# Shaping a nanobody against a Pseudomonas molybdenum-dependent regulator

The starting design is a 124-residue nanobody with no settled way of sitting on its target, a molybdenum-dependent transcriptional regulator from Pseudomonas. All structures and binding outcomes here come from computation, not experiment.

Target sequence: MSLPTLLSQHIVRRPQRIALLQHIAEQGSITRAAKSAGLSYKAAWDAIDELNNLAQKPLVERSVGGKGGGGAKLSSEGERVLRLYQKLQALQAQVLEAAEEASDLDLLGRLMLRTSARNQLHGKVVAIDAQGRNDRIRLELAEGLLIDAQITHDSTLRLELETGTEVVALIKAGWLELLGIDQAATHGNNCLKGTIEEILDAEDSPSEVRIGLPNGQTLCALAEPLHLKNLGLAAGKPVQVQFAPSNILLGTPL

Starting nanobody: QVQLQQSGGGLVQAGGSLRLSCAASGRTSDIKVMGWFRQAPGKEREFVGGIYWRSDYTTYADSVRGRFTISRDDAKATVYLQMNSLKPEDTAVYYCATSTTLTYLTDSSYYDIWGQGTQVTVSS

Structure prediction before any mutation:
Amino acid sequence: MSLPTLLSQHIVRRPQRIALLQHIAEQGSITRAAKSAGLSYKAAWDAIDELNNLAQKPLVERSVGGKGGGGAKLSSEGERVLRLYQKLQALQAQVLEAAEEASDLDLLGRLMLRTSARNQLHGKVVAIDAQGRNDRIRLELAEGLLIDAQITHDSTLRLELETGTEVVALIKAGWLELLGIDQAATHGNNCLKGTIEEILDAEDSPSEVRIGLPNGQTLCALAEPLHLKNLGLAAGKPVQVQFAPSNILLGTPL
Amino acid sequence: QVQLQQSGGGLVQAGGSLRLSCAASGRTSDIKVMGWFRQAPGKEREFVGGIYWRSDYTTYADSVRGRFTISRDDAKATVYLQMNSLKPEDTAVYYCATSTTLTYLTDSSYYDIWGQGTQVTVSS
């Protein structure tokens, strides 16, 4: 597993650990950086050890000298990792906003693996309904499983979309809304019924909810634990997932 | 609100043909999909075929693929099920159904508005 792939996993699952590197670079002190990252001193060192093991090089160096004995700075590899993280974080919003302009699905897929976006659904265009500046693109994800995507007309042309074109639908996990099975969906939204397969809790972050669809495909959504509790949602429970057509980004495979 | 009115059906000999109709009224602009289902006595309701509303996209159950065809008349807000080469195992009550949200065409639980049902009987 390459360093960028490992870093992407840490951005999604453990953002505090990467943020710790940033605080060390800014403050020169693990004690202060730990406080800024909301970690104990021991937890900060454990996180540094984990990052060093993943990188297979030291990312943090102790300051030499007797001044309090606790100074620290990033190594040259630590600075490189932090720069890569900062670039990935900045590109995440730009990639999602600009995805309608991209024609290289492999590049977009690699960037999405390095970001918080979790849903890459393969499908086929079955209808295009032009609506002025925007087009409604109707997608078949599996036989009889349909969603709509709304993209600009320029994007339809740039991607050369027509009936039969294979596409990848990219949906940020945070843009999926979970509903109880008896809740009414918003008119015009995509609304899919599924079963919660698992819920993965995370420190100081929304839970990751993996949802199985009837045809075997899966979705990953982010949900606050209180929201899950209020809806009575747990592994094995039925659920509805809704999302707006405008929250779907489209790309074509190579 | 959408309402569905079915017509057609009846008795036919094996190898024959029938055409079923399903006319939608009310807020038909809200319709996203139309499906045909059937239920033989003592059996669960099963998918026959479906169409995305005001589109040529259709799909069919394997048991009827190549024999049944769904068509549409958008001016009348009506879809048709043309059933050819009918077999005795096609005997059932046929239902049309629709949803006003995007849905999985083959699963009856995604449909919330149903027609009254039409008997089709295929004799040997």
């Amino acid at each position: 597993m390459s360093l960028p792939t490992l870093l992407s996993q840490h951005i999604v699952r453990r953002p505090q650990r990467i943020a710790l590197l940033q605080h060390i670079a800014e403050q020169g002190s693990i004690t202060r950086a730990a406080k800024s990252a909301g970690l104990s001193y021991k937890a900060a060192w454990d996180a540094i050890d984990e990052l060093n093991n993943l990188a297979q090089k030291p990312l943090v160096e102790r300051s030499v000298g007797g001044k309090g004995g606790g100074g620290a700075k990033l190594s040259s590899e630590g600075e490189r990792v932090l720069r890569l993280y900062q670039k990935l974080q900045a590109l995440q919003a730009q990639v999602l906003e600009a995805a309608e302009e991209a024609s290289d699905l492999d590049l977009l897929g690699r960037l999405m693996l390095r970001t918080s976006a979790r849903n890459q659904l393969h499908g086929k265009v079955v209808a295009i309904d032009a609506q002025g500046r925007n087009d409604r693109i109707r997608l078949e994800l599996a036989e009889g499983l349909l969603i709509d995507a709304q993209i600009t007309h320029d994007s339809t042309l740039r991607l050369e979309l027509e009936t039969g074109t294979e596409v990848v639908a990219l949906i940020k996990a945070g843009w999926l809304e979970l509903l109880g099975i008896d809740q009414a969906a918003t008119h015009g939204n995509n609304c899919l019924k599924g079963t919660i397969e698992e819920i993965l809790d995370a420190e100081d972050s929304p839970s990751e909810v993996r949802i199985g669809l009837p045809n075997g495909q899966t979705l990953c959504a982010l949900a606050e634990p209180l929201h899950l509790k209020n809806l009575g949602l747990a592994a094995g429970k039925p659920v509805q997932v809704q999302f707006a057509p405008s929250n779907i980004l489209l790309g074509t495979p190579l | 609100q959408v309402q569905l009115q079915q017509s057609g059906g009846g008795l036919v000999q094996a190898g024959g043909s029938l055409r079923l109709s399903c006319a939608a009224s009310g807020r038909t602009s809200d319709i996203k999909v139309m499906g045909w289902f059937r239920q033989a006595p003592g059996k669960e309701r099963e998918f026959v075929g479906g169409i995305y509303w005001r589109s040529d996209y259709t799909t069919y159950a394997d048991s009827v693929r190549g024999r049944f065809t769904i068509s549409r008349d958008d001016a009348k807000a009506t879809v048709y099920l043309q059933m050819n080469s009918l077999k005795p195992e096609d005997t059932a009550v046929y239902y049309c159904a629709t949803s006003t949200t995007l849905t999985y065409l083959t699963d009856s639980s995604y449909y919330d508005i149903w027609g009254q049902g039409t008997q089709v009987t295929v004799s040997s």

Residues are numbered sequentially along each chain, not by an antibody scheme. Each variant is built on and compared with the reference, the best design up to that point.

## The three binding loops

Asp30Leu, in CDR1, is expected to give a weaker binder. A small acid becomes a hydrophobic residue, but neither version docks reliably, so no contact explains the difference.

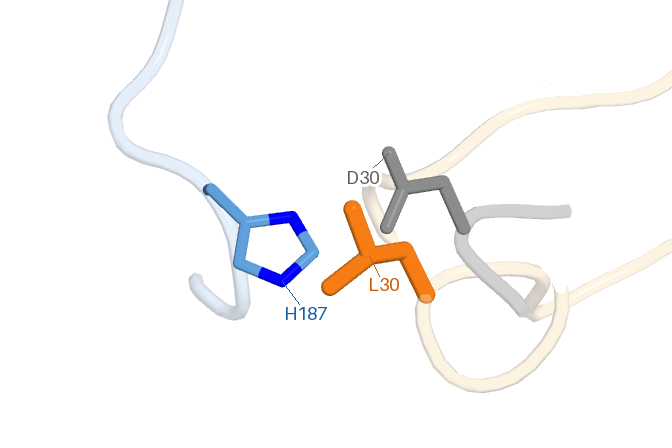
Asp30Leu near target His187, with the old side chain gray, the new one orange and target residues blue, as in all close-ups. Dashes in these pictures mark polar contacts in a single prediction; a bond that most other predictions lack is treated as absent in the text.

With Tyr57Arg in CDR2, predicted affinity decreases. An aromatic ring gives way to a flexible, positive side chain, and the nanobody's placement stays uncertain.

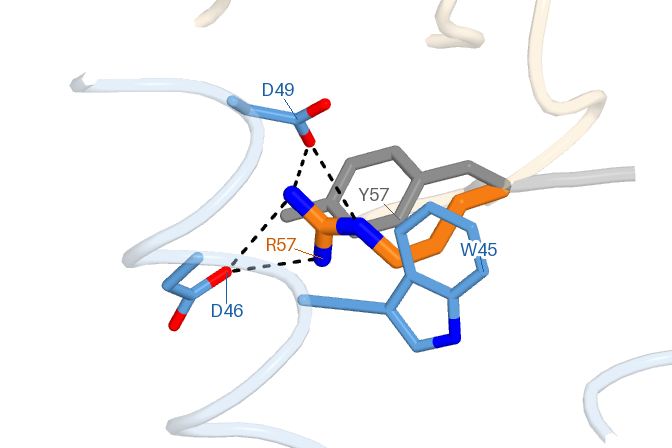
Tyr57Arg with target Trp45, Asp46 and Asp49, the old binder laid onto the new pose.

Leu105Thr, in CDR3, is predicted to be damaging. Threonine offers less hydrophobic surface than leucine, though without a dependable pose we cannot say whether that is the cause.

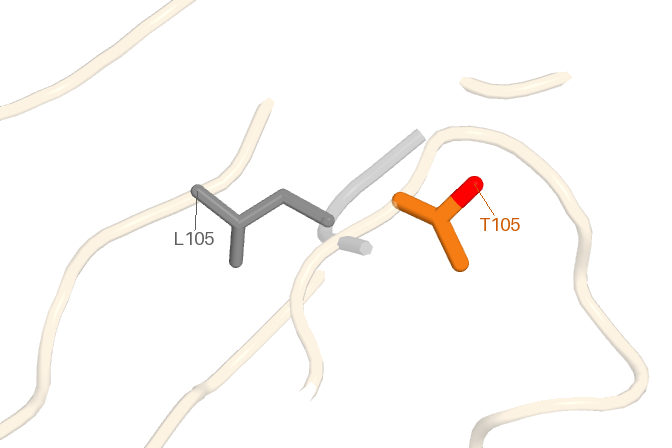
Leu105Thr, the old binder laid onto the new pose, with no target residue close enough to draw.

Next door, the Tyr104Phe variant is predicted to bind more weakly. Only a hydroxyl is removed, and the docking is too uncertain to assign it a partner.

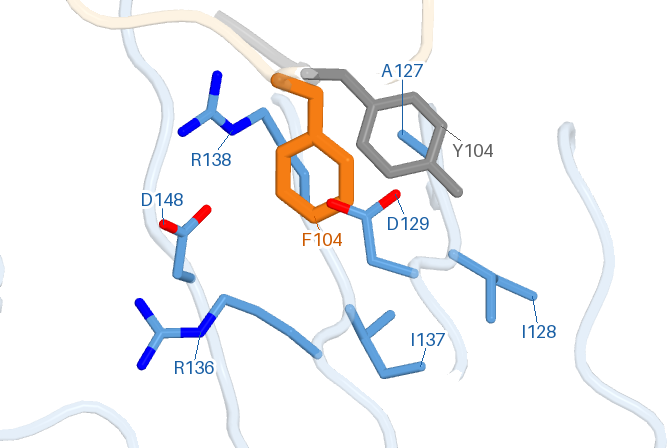
Tyr104Phe with target residues including Arg136, Arg138 and Asp148, the old binder laid onto the new pose.

Back at position 105, Leu105Phe makes the modelled interface deteriorate. A larger hydrophobic residue does not settle the nanobody either, and the starting design remains the reference.

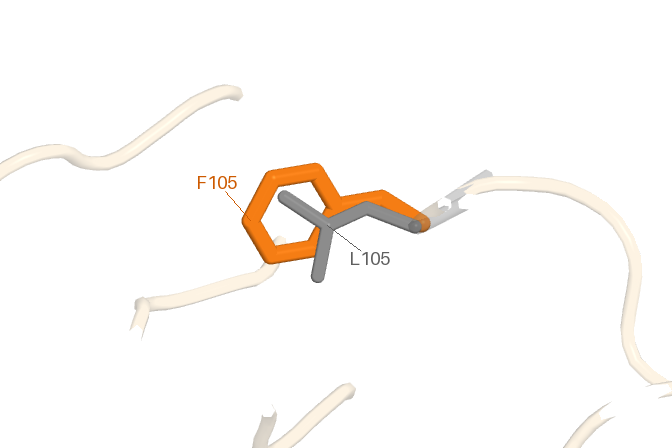
Leu105Phe, the old binder laid onto the new pose, with no target residue within drawing range.

With Tyr52Met in CDR2, predicted affinity increases greatly. The nanobody now takes up a defined position, with Met52 resting against the target's Val126, Arg138 and Leu146, all on strands. Methionine's flexible, nonpolar chain plausibly fits this surface where a rigid ring could not. This variant becomes the reference.

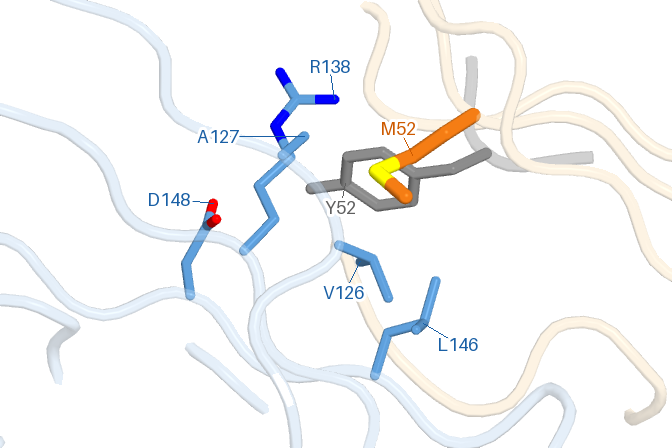
Tyr52Met with target Val126, Ala127, Arg138, Leu146 and Asp148.

## CDR3 and the target's strands

Leu102Asp is predicted to be severely damaging. In the reference, Leu102 lies against the target's Arg138, Leu146, Ile147 and Asp148; with aspartate, the defined pose is lost. The likely trouble is that the change removes hydrophobic packing and puts a negative charge beside Asp148.

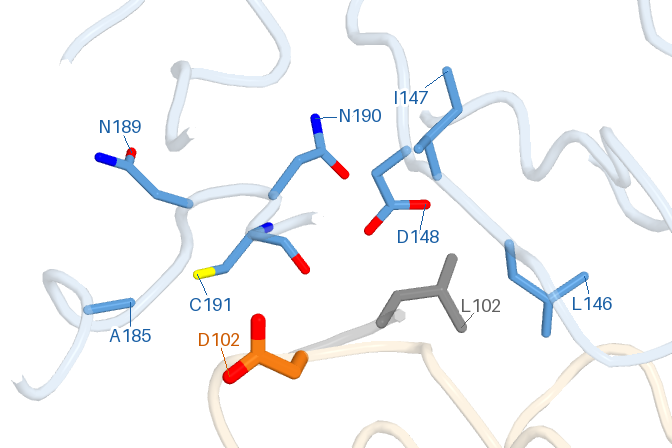
Leu102Asp with target residues including Leu146, Ile147 and Asp148, the variant laid onto the earlier design's pose.

The modelled interface improves with Thr103Gly. Threonine hydrogen-bonds to the backbone of target Cys191 and pairs its own backbone with that of target Leu146; glycine keeps only the pairing. Elsewhere, binder Leu102 leaves target Arg138, while binder Ser109 gains a backbone hydrogen bond to target Lys193. Dropping the side chain may let the loop settle more comfortably. Gly103 joins Met52 in the reference.

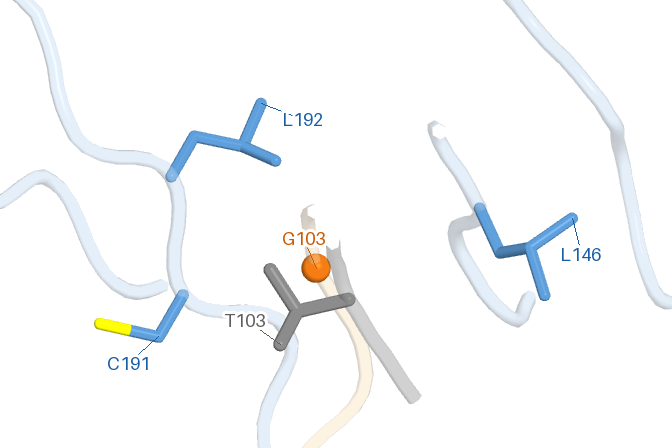
Thr103Gly with target Leu146, Cys191 and Leu192.

Asp107Arg is expected to give a much weaker binder. The aspartate has no consistent target contact, and the arginine merely grazes target Pro214, so the contacts do not explain so large a loss. The charge reversal might disturb the loop's shape or be unwelcome near target Lys193.

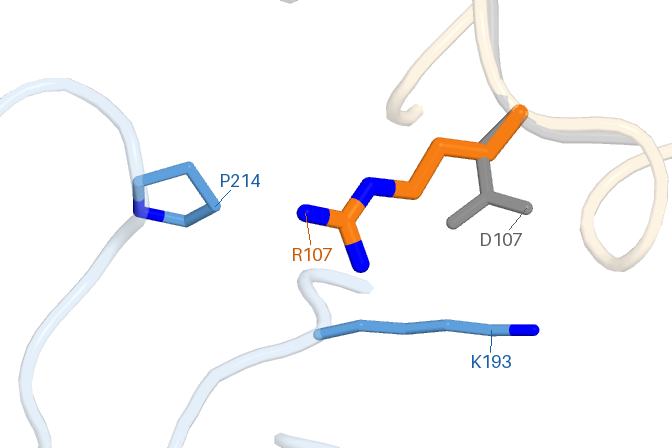
Asp107Arg with target Lys193 and Pro214.

Further along CDR3, Ser109Asp lowers predicted affinity. Serine hydrogen-bonds to target Lys193 through both backbone and side chain. Aspartate replaces these bonds with a salt bridge, and binder Tyr104 gains packing on target Leu192 and Lys193 and a hydrogen bond to the lysine's backbone. That looks attractive, but an exposed salt bridge often yields little and may not make up for serine's close fit.

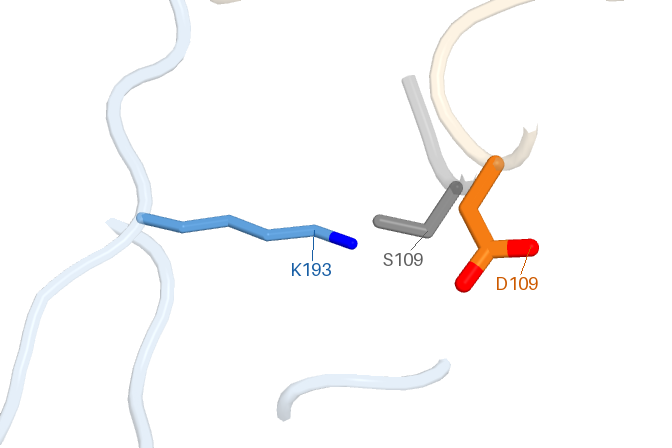
Ser109Asp with target Lys193.

The modelled interface deteriorates sharply with Leu105Arg. Leu105 makes a backbone-to-backbone hydrogen bond with target Gly144 and sits against Gly144 and Leu146; with arginine, no reliable pose survives. Threonine and phenylalanine also did worse in the starting design, which suggests that leucine's size and shape matter along with its hydrophobicity.

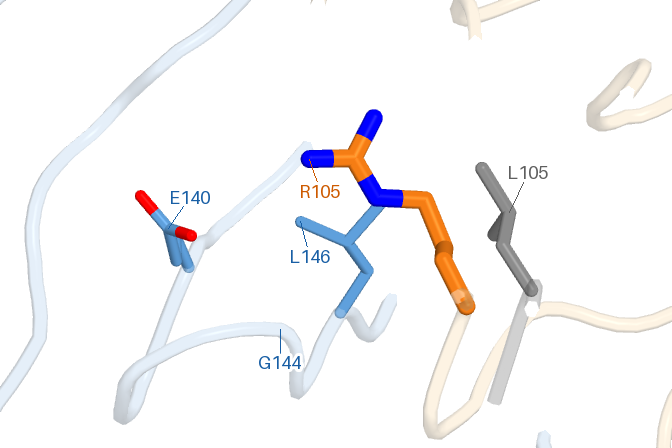
Leu105Arg with target Glu140, Gly144 and Leu146.

The Gly103Phe variant is predicted to bind far more weakly. The backbone pairing with target Leu146 persists and the ring adds packing on Leu146 and Asp148, but binder Ser109 loses its backbone bond to target Lys193. That bond is also absent with threonine at 103, so a side chain here may hold the rest of the loop out of position.

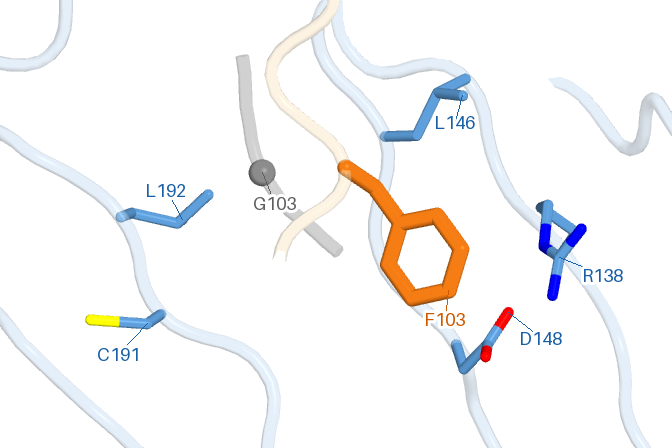
Gly103Phe with target Arg138, Leu146, Asp148, Cys191 and Leu192.

## CDR3 and its neighbouring loops

Val33Ile + Tyr104Leu is predicted to be advantageous. In CDR1, Val33 only brushes target Leu146, and Ile33 has no lasting contact. In CDR3, Tyr104 lies against target Leu145 and Pro214, whereas Leu104 keeps just Leu145, a natural hydrophobic partner. The contacts do not account for the gain, and neither change can be credited alone. Both are carried into the reference.

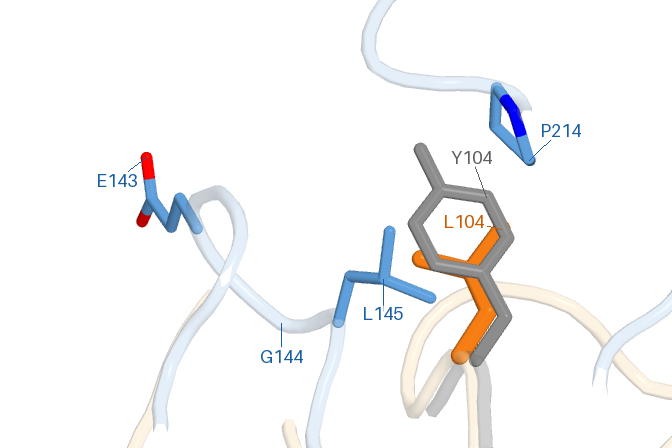
The Tyr104Leu change of this pair, with target Glu143, Gly144, Leu145 and Pro214.

Leu102Ile is predicted to be tolerated, leaving the interface about as good as before. Isoleucine keeps the packing on target Leu146, Ile147 and Asp148 and adds backbone hydrogen bonds with Asn189 and Cys191. Binder Thr100 also meets target His187 and pairs its backbone with Gly188, but the salt bridge from binder Lys32 to target Asp148 is lost. These shifts appear to cancel, and the reference keeps leucine.

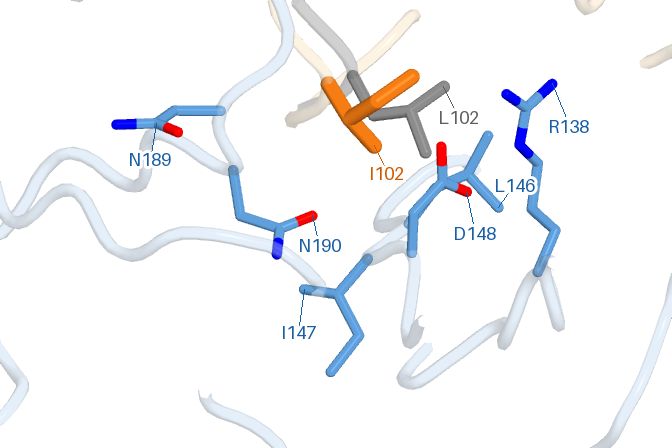
Leu102Ile with target Arg138, Leu146, Ile147, Asp148, Asn189 and Asn190.

Predicted affinity is essentially unchanged by Arg54Gly + Leu102Phe. Position 54, in CDR2, makes no steady target contact as either residue. Phe102 retains leucine's partners and also reaches target Arg138, while the binder's Lys32 salt bridge again disappears. The site seems to accept hydrophobic residues of different shapes, although the two changes could mask each other. Neither is kept.

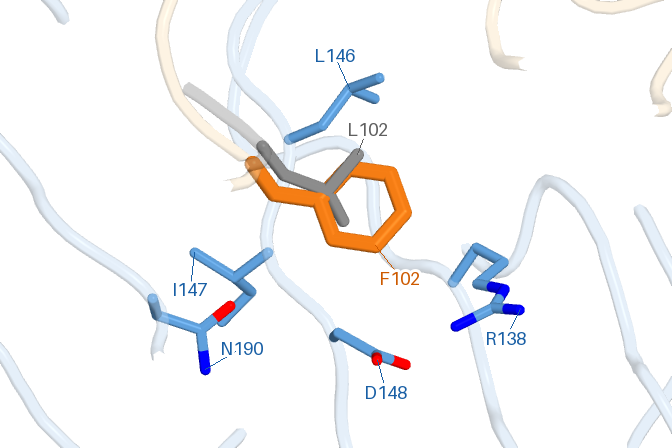
The Leu102Phe change of this pair, with target Arg138, Leu146, Ile147, Asp148 and Asn190.

Tyr57His + Leu102Gln is expected to make a far weaker binder. Tyr57 spreads across target Val126, Glu140 and Leu146 and hydrogen-bonds to Glu140 and the Gly144 backbone; the shorter histidine keeps only the Val126 packing and the Glu140 bond. Gln102 still lies against target Leu146 and Asp148 and gains hydrogen bonds to Asp148 and the backbones of Asn189 and Cys191, but leaves Ile147.

The binder's Lys32 salt bridge goes too, as does the hydrogen bond from binder Thr59 to target Glu143. Reduced packing at both positions is a plausible cause, but the blame cannot be divided.

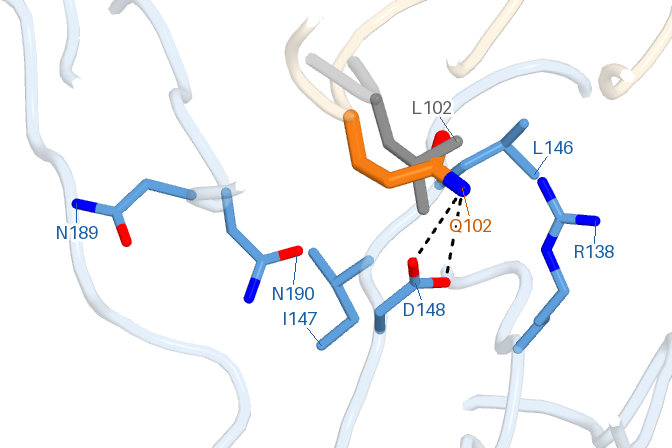
The Leu102Gln change of this pair, with target Arg138, Leu146, Ile147, Asp148, Asn189 and Asn190.

With Ser109Asn, predicted affinity decreases. Serine's hydrogen bonds to target Lys193 vanish, and asparagine hardly reaches that residue. Since aspartate also did worse, the position probably depends on serine's small size and hydroxyl geometry more than on polarity alone.

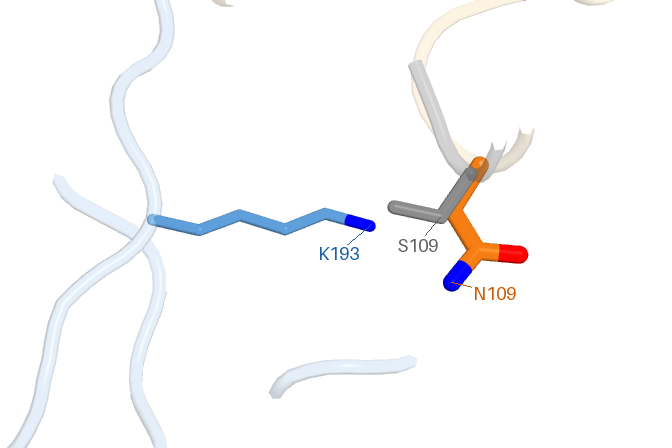
Ser109Asn with target Lys193.

## The assembled interface

The best design overall is Val33Ile + Tyr52Met + Thr103Gly + Tyr104Leu. It has a confidently modelled interface and is predicted to bind far more tightly than the starting nanobody.

Final nanobody: QVQLQQSGGGLVQAGGSLRLSCAASGRTSDIKIMGWFRQAPGKEREFVGGIMWRSDYTTYADSVRGRFTISRDDAKATVYLQMNSLKPEDTAVYYCATSTTLGLLTDSSYYDIWGQGTQVTVSS

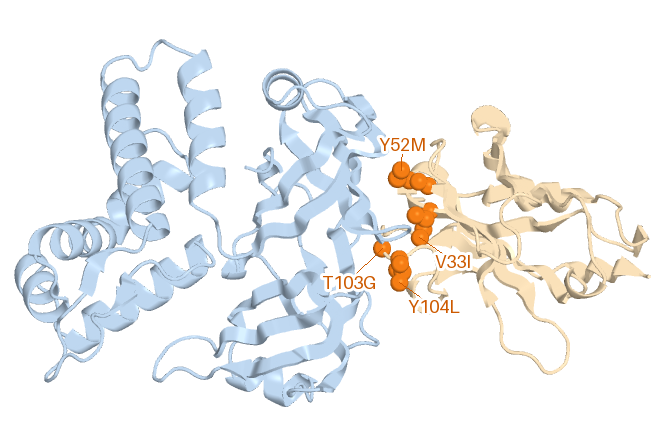
The whole final complex, target pale blue and binder pale orange, with side chains that differ from the start as orange spheres.

## What this target wants

The predictions favor a binder that covers the target's Leu146 and pairs with the backbone around it. CDR3 does most of this. Position 102 wants a hydrophobic side chain against target Leu146, Ile147 and Asp148: leucine or isoleucine, and probably phenylalanine. Position 103 does best as glycine, pairing with the Leu146 backbone. Leu104, introduced together with Ile33, meets target Leu145, and Leu105 covers Leu146 while bonding to Gly144. Further on, a small serine at 109 holds target Lys193, assisted by binder Tyr110.

In CDR2, the predictions favor methionine at 52, which finally rests on target Arg138, and tyrosine at 57, combining packing with hydrogen bonds. Polar contacts line the rim: binder Thr59 and framework Arg65 engage target Glu143, and binder Lys32 forms a salt bridge with target Asp148 despite the like charge of target Arg136 nearby. Binder Asp30 lies against target His187.

The changes to avoid, by these predictions, are aspartate at 102, arginine at 105 or 107, bulk at 103, and larger polar residues at 109. Extra contacts alone are a poor guide, since several variants gain them without improving the modelled interface.